# Minibinder variants against a cyanobacterial phycobilisome protein

Target, a phycobilisome protein from Cyanobacteriota: MTEPIPPITLPPSENPQLEGQWLQQRLLRWLDTEFIPEAVNQMIAQRAAQIFMRQRMEGENDLGSLVIAIVTEMQSFDFSKSFYGEFAIANAVSDLLLESLGIDRCCGQ

Starting minibinder, 83 residues: PSPEERYQRRDMEALLNFMRKQLAAFRGRVEASGHPLAPELLAAIDGLERRIREVDRSGDNAAVFVLLLAFLKVADRINAVLK

This is the structural model for those sequences.
Amino acid sequence: MTEPIPPITLPPSENPQLEGQWLQQRLLRWLDTEFIPEAVNQMIAQRAAQIFMRQRMEGENDLGSLVIAIVTEMQSFDFSKSFYGEFAIANAVSDLLLESLGIDRCCGQ
Amino acid sequence: PSPEERYQRRDMEALLNFMRKQLAAFRGRVEASGHPLAPELLAAIDGLERRIREVDRSGDNAAVFVLLLAFLKVADRINAVLK
Repeated sequence: MTEPIPPITLPPSENPQLEGQWLQQRLLRWLDTEFIPEAVNQMIAQRAAQIFMRQRMEGENDLGSLVIAIVTEMQSFDFSKSFYGEFAIANAVSDLLLESLGIDRCCGQ
Repeated sequence: PSPEERYQRRDMEALLNFMRKQLAAFRGRVEASGHPLAPELLAAIDGLERRIREVDRSGDNAAVFVLLLAFLKVADRINAVLK
């Protein structure tokens, strides 16, 4: 039996800049450990965190909308020197945000 | 419906439309690729498009985020295979 995750809204941000710094550090750690450290990983993490922070500052709290903003805006990012692409980054951000909220992402019974 | 309920429905429709547009683009890329895995990738696209139609018809907003997560994994796999 599979139970869907309900729509997720983040609580209003008390400090979007700190949230951005947290996301940048966690995403960089994920990038460097899931495969290998690549020079481009710092720029990927920085760009994704900047997108996230800007969306939060503009009042976007819906997790799905935040994730789509990352995919959409990072389509212009040059991933040619990266093992990853924008969809992998958005998925990693989703997992990090769900973990920070304590939401268990259960896919099965 | 309350303003919050109307806002949530609008967001969910935008998520569904985003996925539809991306899946259409992916379908074109997979079909043009000639890749040996194209049949499996097309089947995954078909499955996601079917789930999108079911969610849209039912109005089940609770399922939209799970569907988005599944979409992201399929999209990443297509990009990795075709890259």

The site centered on two helical stretches of the target, one bearing G64, V67, I68 and V71, the other F87, A88, A90 and N91. Target loops contributed I5 to I8, E60, D62 and F83. The binder faced this surface with helices 1 and 3.

All structures and binding effects here were computed, and none was measured. Each step mutated the reference, meaning the best design up to that point.

## 1. F71L

Binder F71, in helix 3, rested against target F87. Grafting F71L onto the reference greatly loosened its predicted grip. The variant could not be placed reliably on the target. Leucine probably lacked the reach and flat face needed to pair with that aromatic ring.

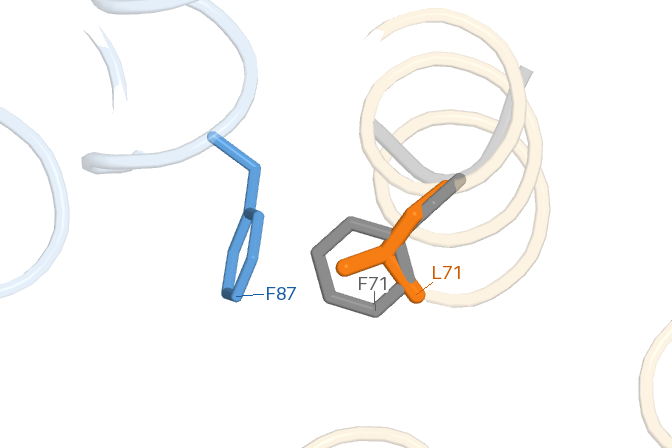
F71L beside target F87, with the old side chain in gray, the new one in orange and the target's residues in blue. In every panel, a dashed line is a polar contact in that particular model; the discussion ignores those that don't recur across predictions.

## 2. F18Y/D76I

Binder F18, in helix 1, touched target I68 and V71, while D76, in helix 3, met target A88. Incorporating F18Y/D76I sharply reduced predicted affinity, and no dependable binding geometry emerged. A hydroxyl on a nonpolar patch or a β-branched residue in the helix could have been responsible, but the effects were not separated.

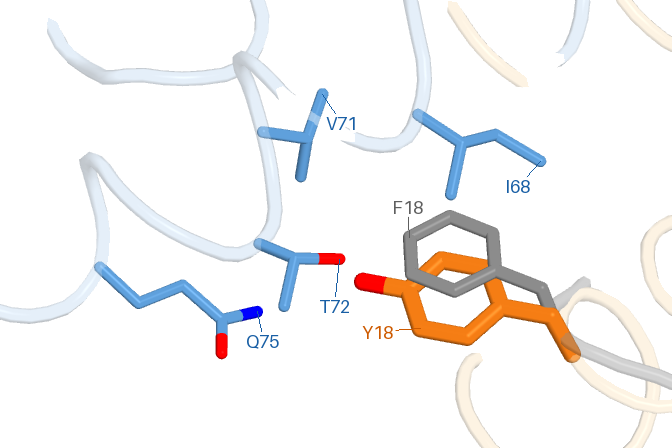
F18Y, overlaid on the reference pose, with target I68, V71, T72 and Q75.

## 3. F26H

Binder F26 reached target F87 from helix 1. With F26H, predicted affinity fell below that of the reference. The modelled placement was uncertain, but the smaller, more polar histidine was presumably a poorer partner for a phenyl ring.

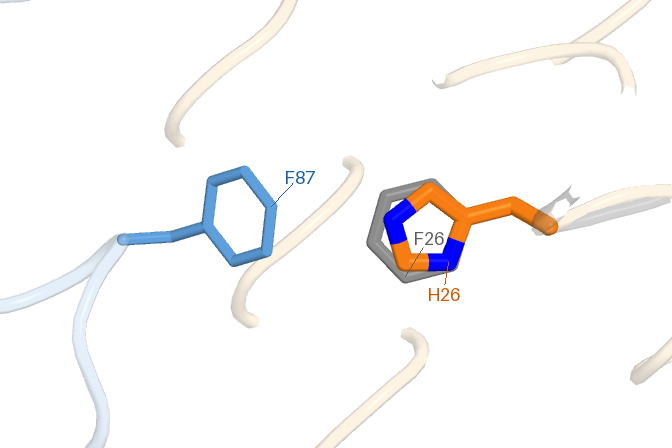
F26H beside target F87.

## 4. L68E

Binder L68, in helix 3, covered target G64, V67 and I68. Scoring L68E suggested much poorer binding, and the complex was not modelled with confidence. Glutamate would likely have buried a charge on a nonpolar patch with nothing to balance it.

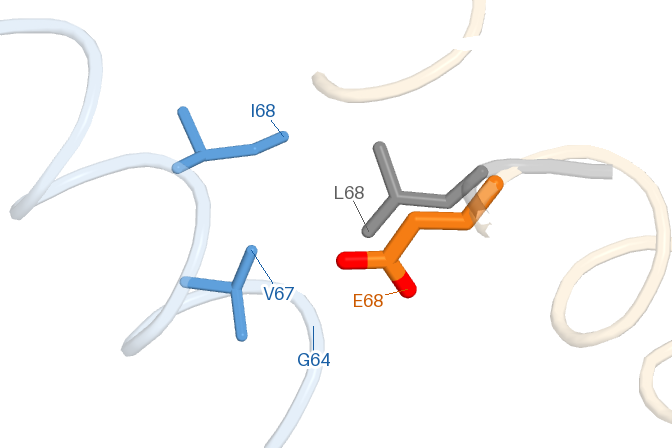
L68E, overlaid on the reference pose, with target G64, V67 and I68.

## 5. L69D

Binder L69, in helix 3, lay against target R105. Variant L69D had far lower predicted affinity than the reference and no well-defined position on the target. The contacts did not explain this, since arginine could have paired with an acid. Stripping water from the short, charged side chain may have cost too much.

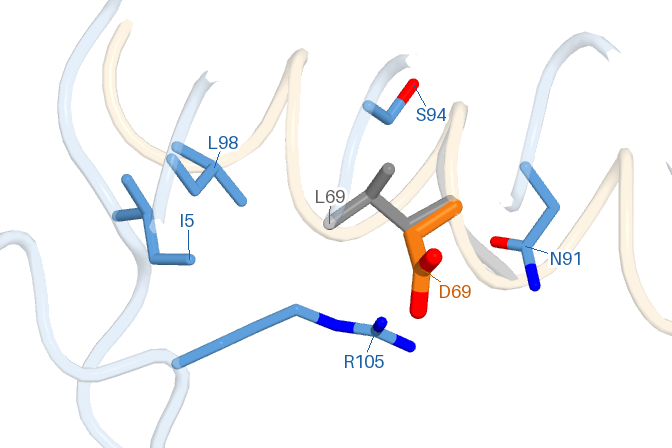
L69D, overlaid on the reference pose, with target N91, S94, L98 and R105.

## 6. V66L

Binder V66, in helix 3, only grazed target I5. Adding V66L left the predicted grip about the same, and the mutation was not kept. Leucine made fuller contact with I5, but extra packing on this terminal loop apparently added little.

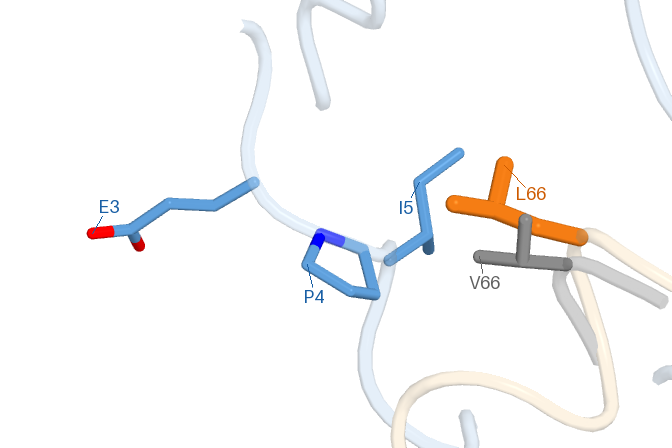
V66L with target E3, P4 and I5.

## 7. L15M/K83L

Binder L15, in helix 1, sat on target G64 and I68. K83, at the binder's C-terminus, brushed target F79, S82 and Y84. Incorporating L15M/K83L was predicted to cut affinity severely. With no trustworthy model of the complex and both mutations made together, the loss could not be assigned to either.

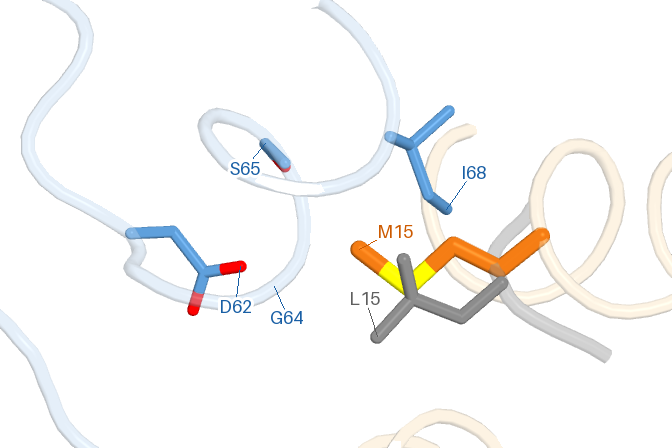
L15M with target D62, G64, S65 and I68.

## 8. L72D

Binder L72, in helix 3, fitted against target A90 and N91. Predicted affinity with L72D was greatly diminished, and the binding mode was unresolved. Aspartate probably gave up nonpolar packing and put a polar group where water could not easily reach it.

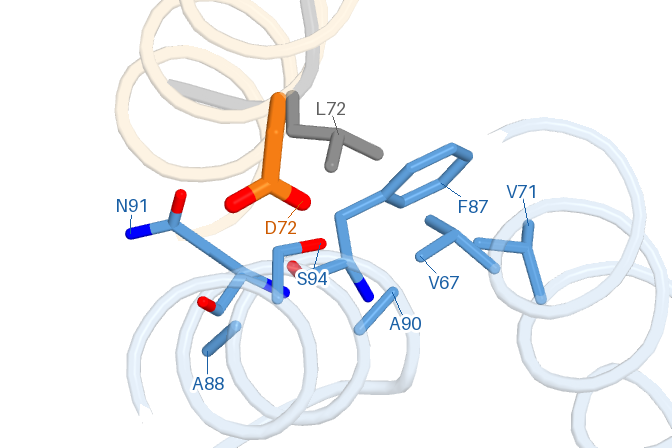
L72D, overlaid on the reference pose, with target V67, F87, A90 and N91.

## 9. D76N

Binder D76 contacted target A88. Evaluating D76N gave a prediction of much poorer binding, without a reliable arrangement of the two chains. Asparagine is nearly the same size, so the carboxylate itself seemed to matter, although contact with an alanine did not explain why.

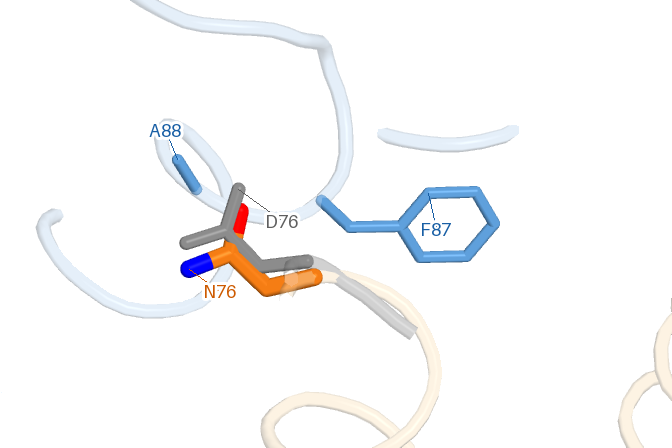
D76N with target F87 and A88.

## 10. D11R

Binder D11, in helix 1, lay near target E60 and D62, which shared its negative charge. Variant D11R had higher predicted affinity and became the reference. The arginine formed salt bridges with both acids, leaned on D62 and hydrogen-bonded to target S65. Turning repulsion into attraction was the likely source of the gain.

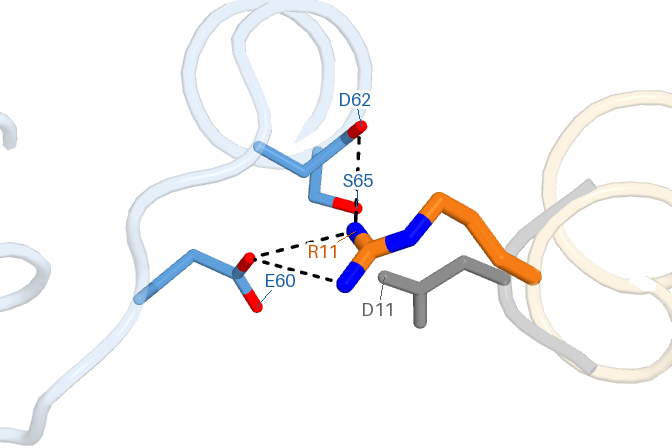
D11R with target E60, D62 and S65.

## 11. A62R/A80R

At opposite ends of binder helix 3, A62 touched target P6 and A80 had no consistent partner. Grafting A62R/A80R onto the reference tightened its predicted grip, and both mutations were carried forward with D11R. Binder R62 lay against target P7, and R80 against target F83. The long side chains plausibly engaged the flanking loops better than alanine had, though neither mutation was tested alone.

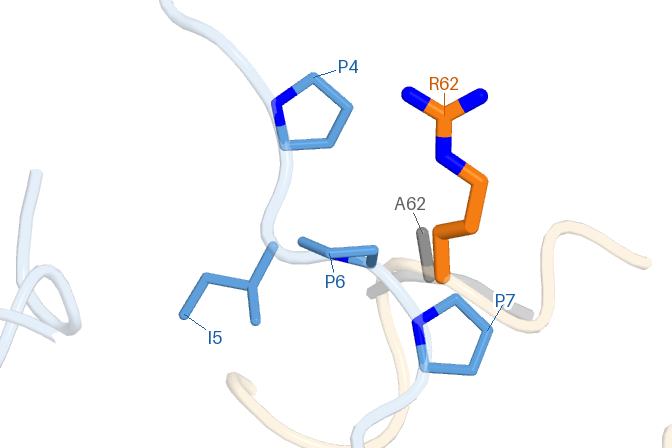
A62R with target P4, I5, P6 and P7.

## 12. L72H

Binder L72 still sat against target A90 and N91. Introducing L72H lowered predicted affinity steeply and left the binder's placement in doubt. Together with L72D, this suggested that the position needed a nonpolar side chain and that even a largely uncharged polar ring fitted poorly.

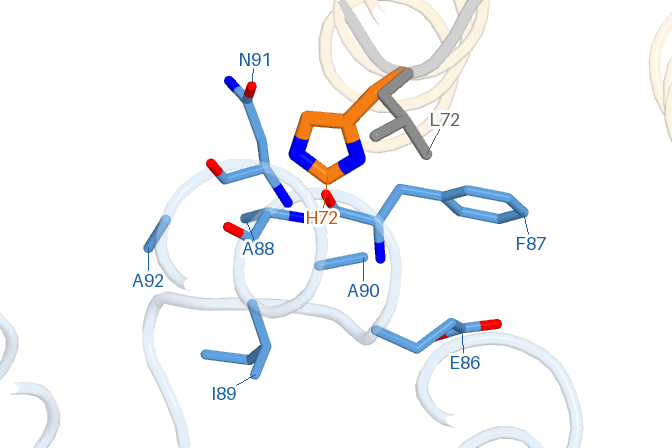
L72H, overlaid on the reference pose, with target F87, A88, A90 and N91.

## 13. D76E

D76E added a methylene to the binder acid that touched target A88. Predicted affinity dropped relative to the reference. Glutamate kept the A88 contact and gained a hydrogen bond to target N91, so the contacts did not account for the loss. Charge alone was apparently insufficient, and the longer chain may have been costlier to hold in place.

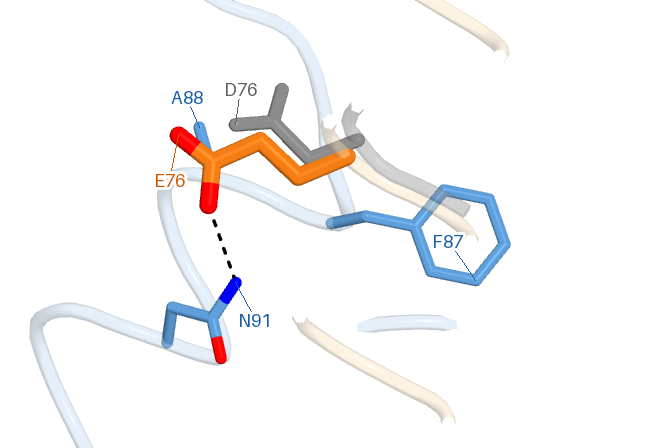
D76E with target F87, A88 and N91.

## 14. L15K

Binder L15 lay across target G64 and I68. Scoring L15K suggested much better binding, and this variant became the reference. Lysine preserved both contacts and added a salt bridge to target D62, while binder R11 stopped packing against that residue. The lysine's hydrocarbon stem probably stood in for leucine as its charged tip reached the acidic loop.

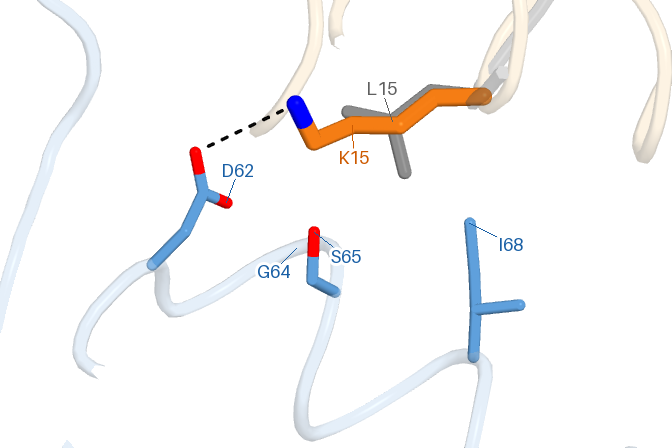
L15K with target D62, G64, S65 and I68.

## 15. F18K

Binder F18 spanned target I68 and V71. Variant F18K came out below the reference in computed affinity. Lysine retained I68 but lost V71, while binder L72 gained contact with target F87. Unlike K15, this lysine found no acidic partner, which likely left the loss of the broad nonpolar ring uncompensated.

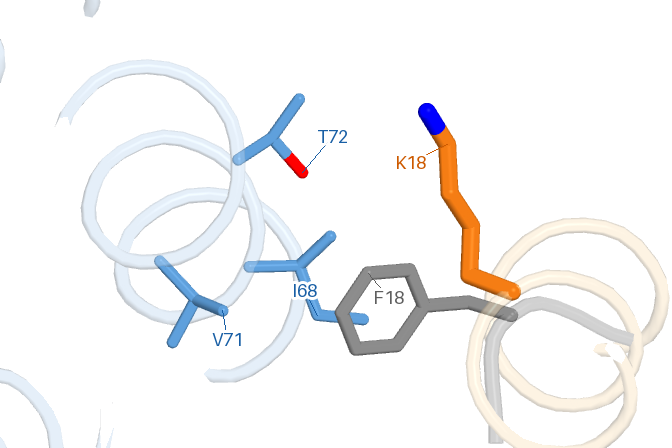
F18K with target I68, V71 and T72.

## 16. L69N

In this reference, binder L69 only skimmed target N91, S94 and L98. Adding L69N left the modelled grip essentially unchanged, so leucine stayed. Asparagine hydrogen-bonded to S94, perhaps offsetting what little packing was lost. The contrast with L69D pointed to charge as the earlier problem, although the two steps used different references.

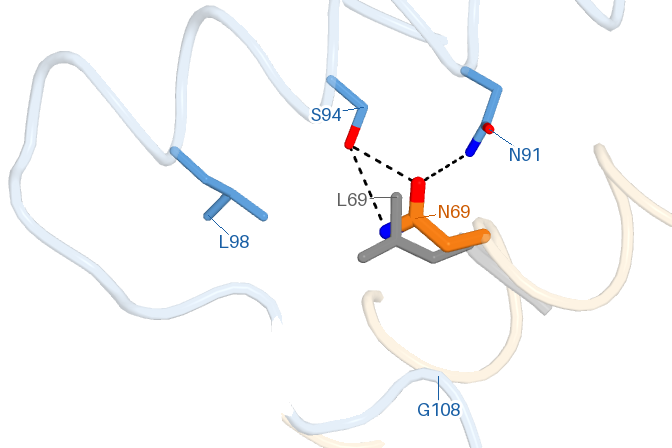
L69N with target N91, S94, L98 and G108.

## 17. D76Y

D76Y put an aromatic ring where binder D76 met target A88. Incorporating it reduced predicted affinity. Tyrosine still touched A88, and binder K73 gained a hydrogen bond to target N91, so the contacts again gave no clear cause. The result fitted a preference for a short, acidic side chain.

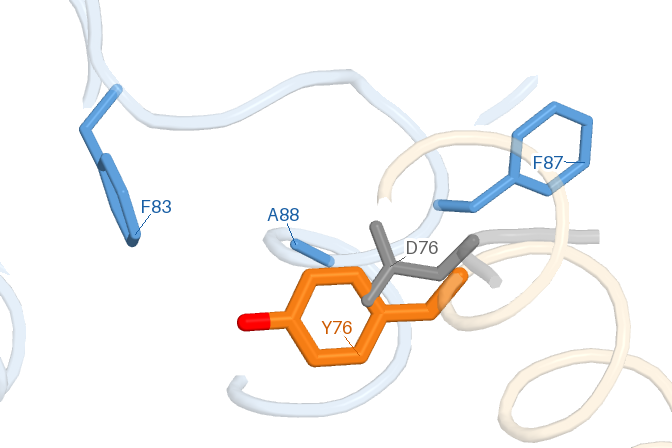
D76Y with target F83, F87 and A88.

## 18. N61Y/L68M

In binder helix 3, N61 touched target P7, and L68 covered target G64, V67 and I68. With N61Y/L68M, computed affinity was lower than the reference's. Y61 made no lasting contact, M68 kept the leucine's partners, and binder L72 picked up target V67. Either the lost P7 contact or methionine's greater flexibility might have been responsible.

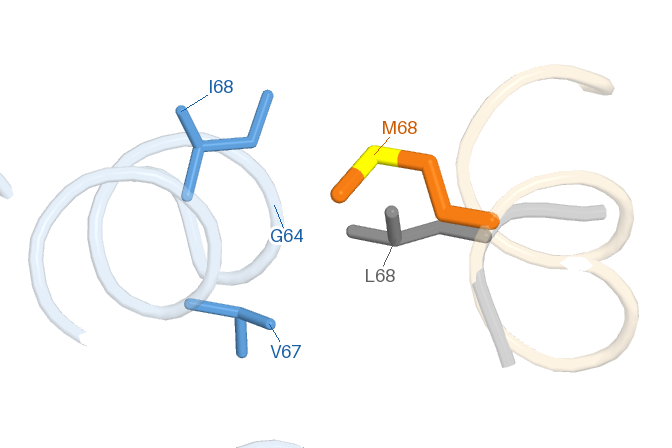
L68M with target G64, V67 and I68.

## Best design and target preferences

The best design was D11R/L15K/A62R/A80R: PSPEERYQRRRMEAKLNFMRKQLAAFRGRVEASGHPLAPELLAAIDGLERRIREVDRSGDNRAVFVLLLAFLKVADRINRVLK

It was predicted to bind far better than the start, and its interface was modelled with confidence. Binder R11 paired with target E60 and hydrogen-bonded to target S65, while binder K15 paired with target D62. Binder R62 now rested on target I5, and R80 lay against target F83 and hydrogen-bonded to its backbone.

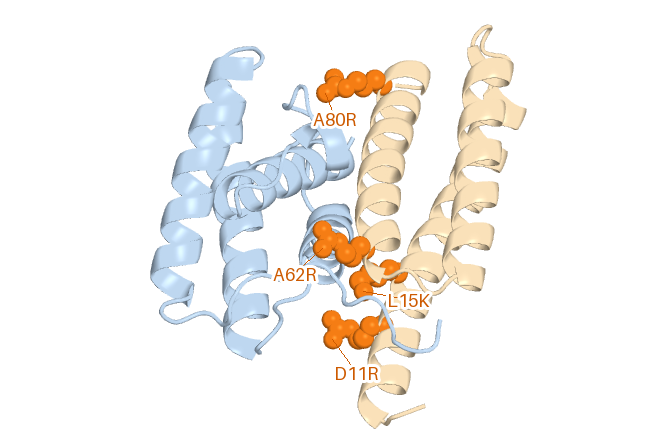
The final complex, with the target in pale blue, the binder in pale orange and side chains that differ from the start as orange spheres.

The predictions favored a nonpolar center on the binder: phenylalanines at 26 and 71 against target F87, another at 18 over target I68 and V71, and leucines at 68 and 72 on the two target helices. Binder F65 and A75 also lined this surface but were never varied.

At the rim, they favored long, positive side chains at binder positions 11 and 15, facing the target's acidic loop, with lysine at 15 also preserving nonpolar contact. Arginines at 62 and 80 were favored as a pair. Position 76 did best as aspartate, while leucine at 66 and asparagine at 69 were tolerated without gain.

By these predictions, the choices to avoid were polar or charged residues in the center, a smaller side chain at 71, and acids at 11 or 69. An added hydrogen bond or packing contact did not by itself signal better predicted binding.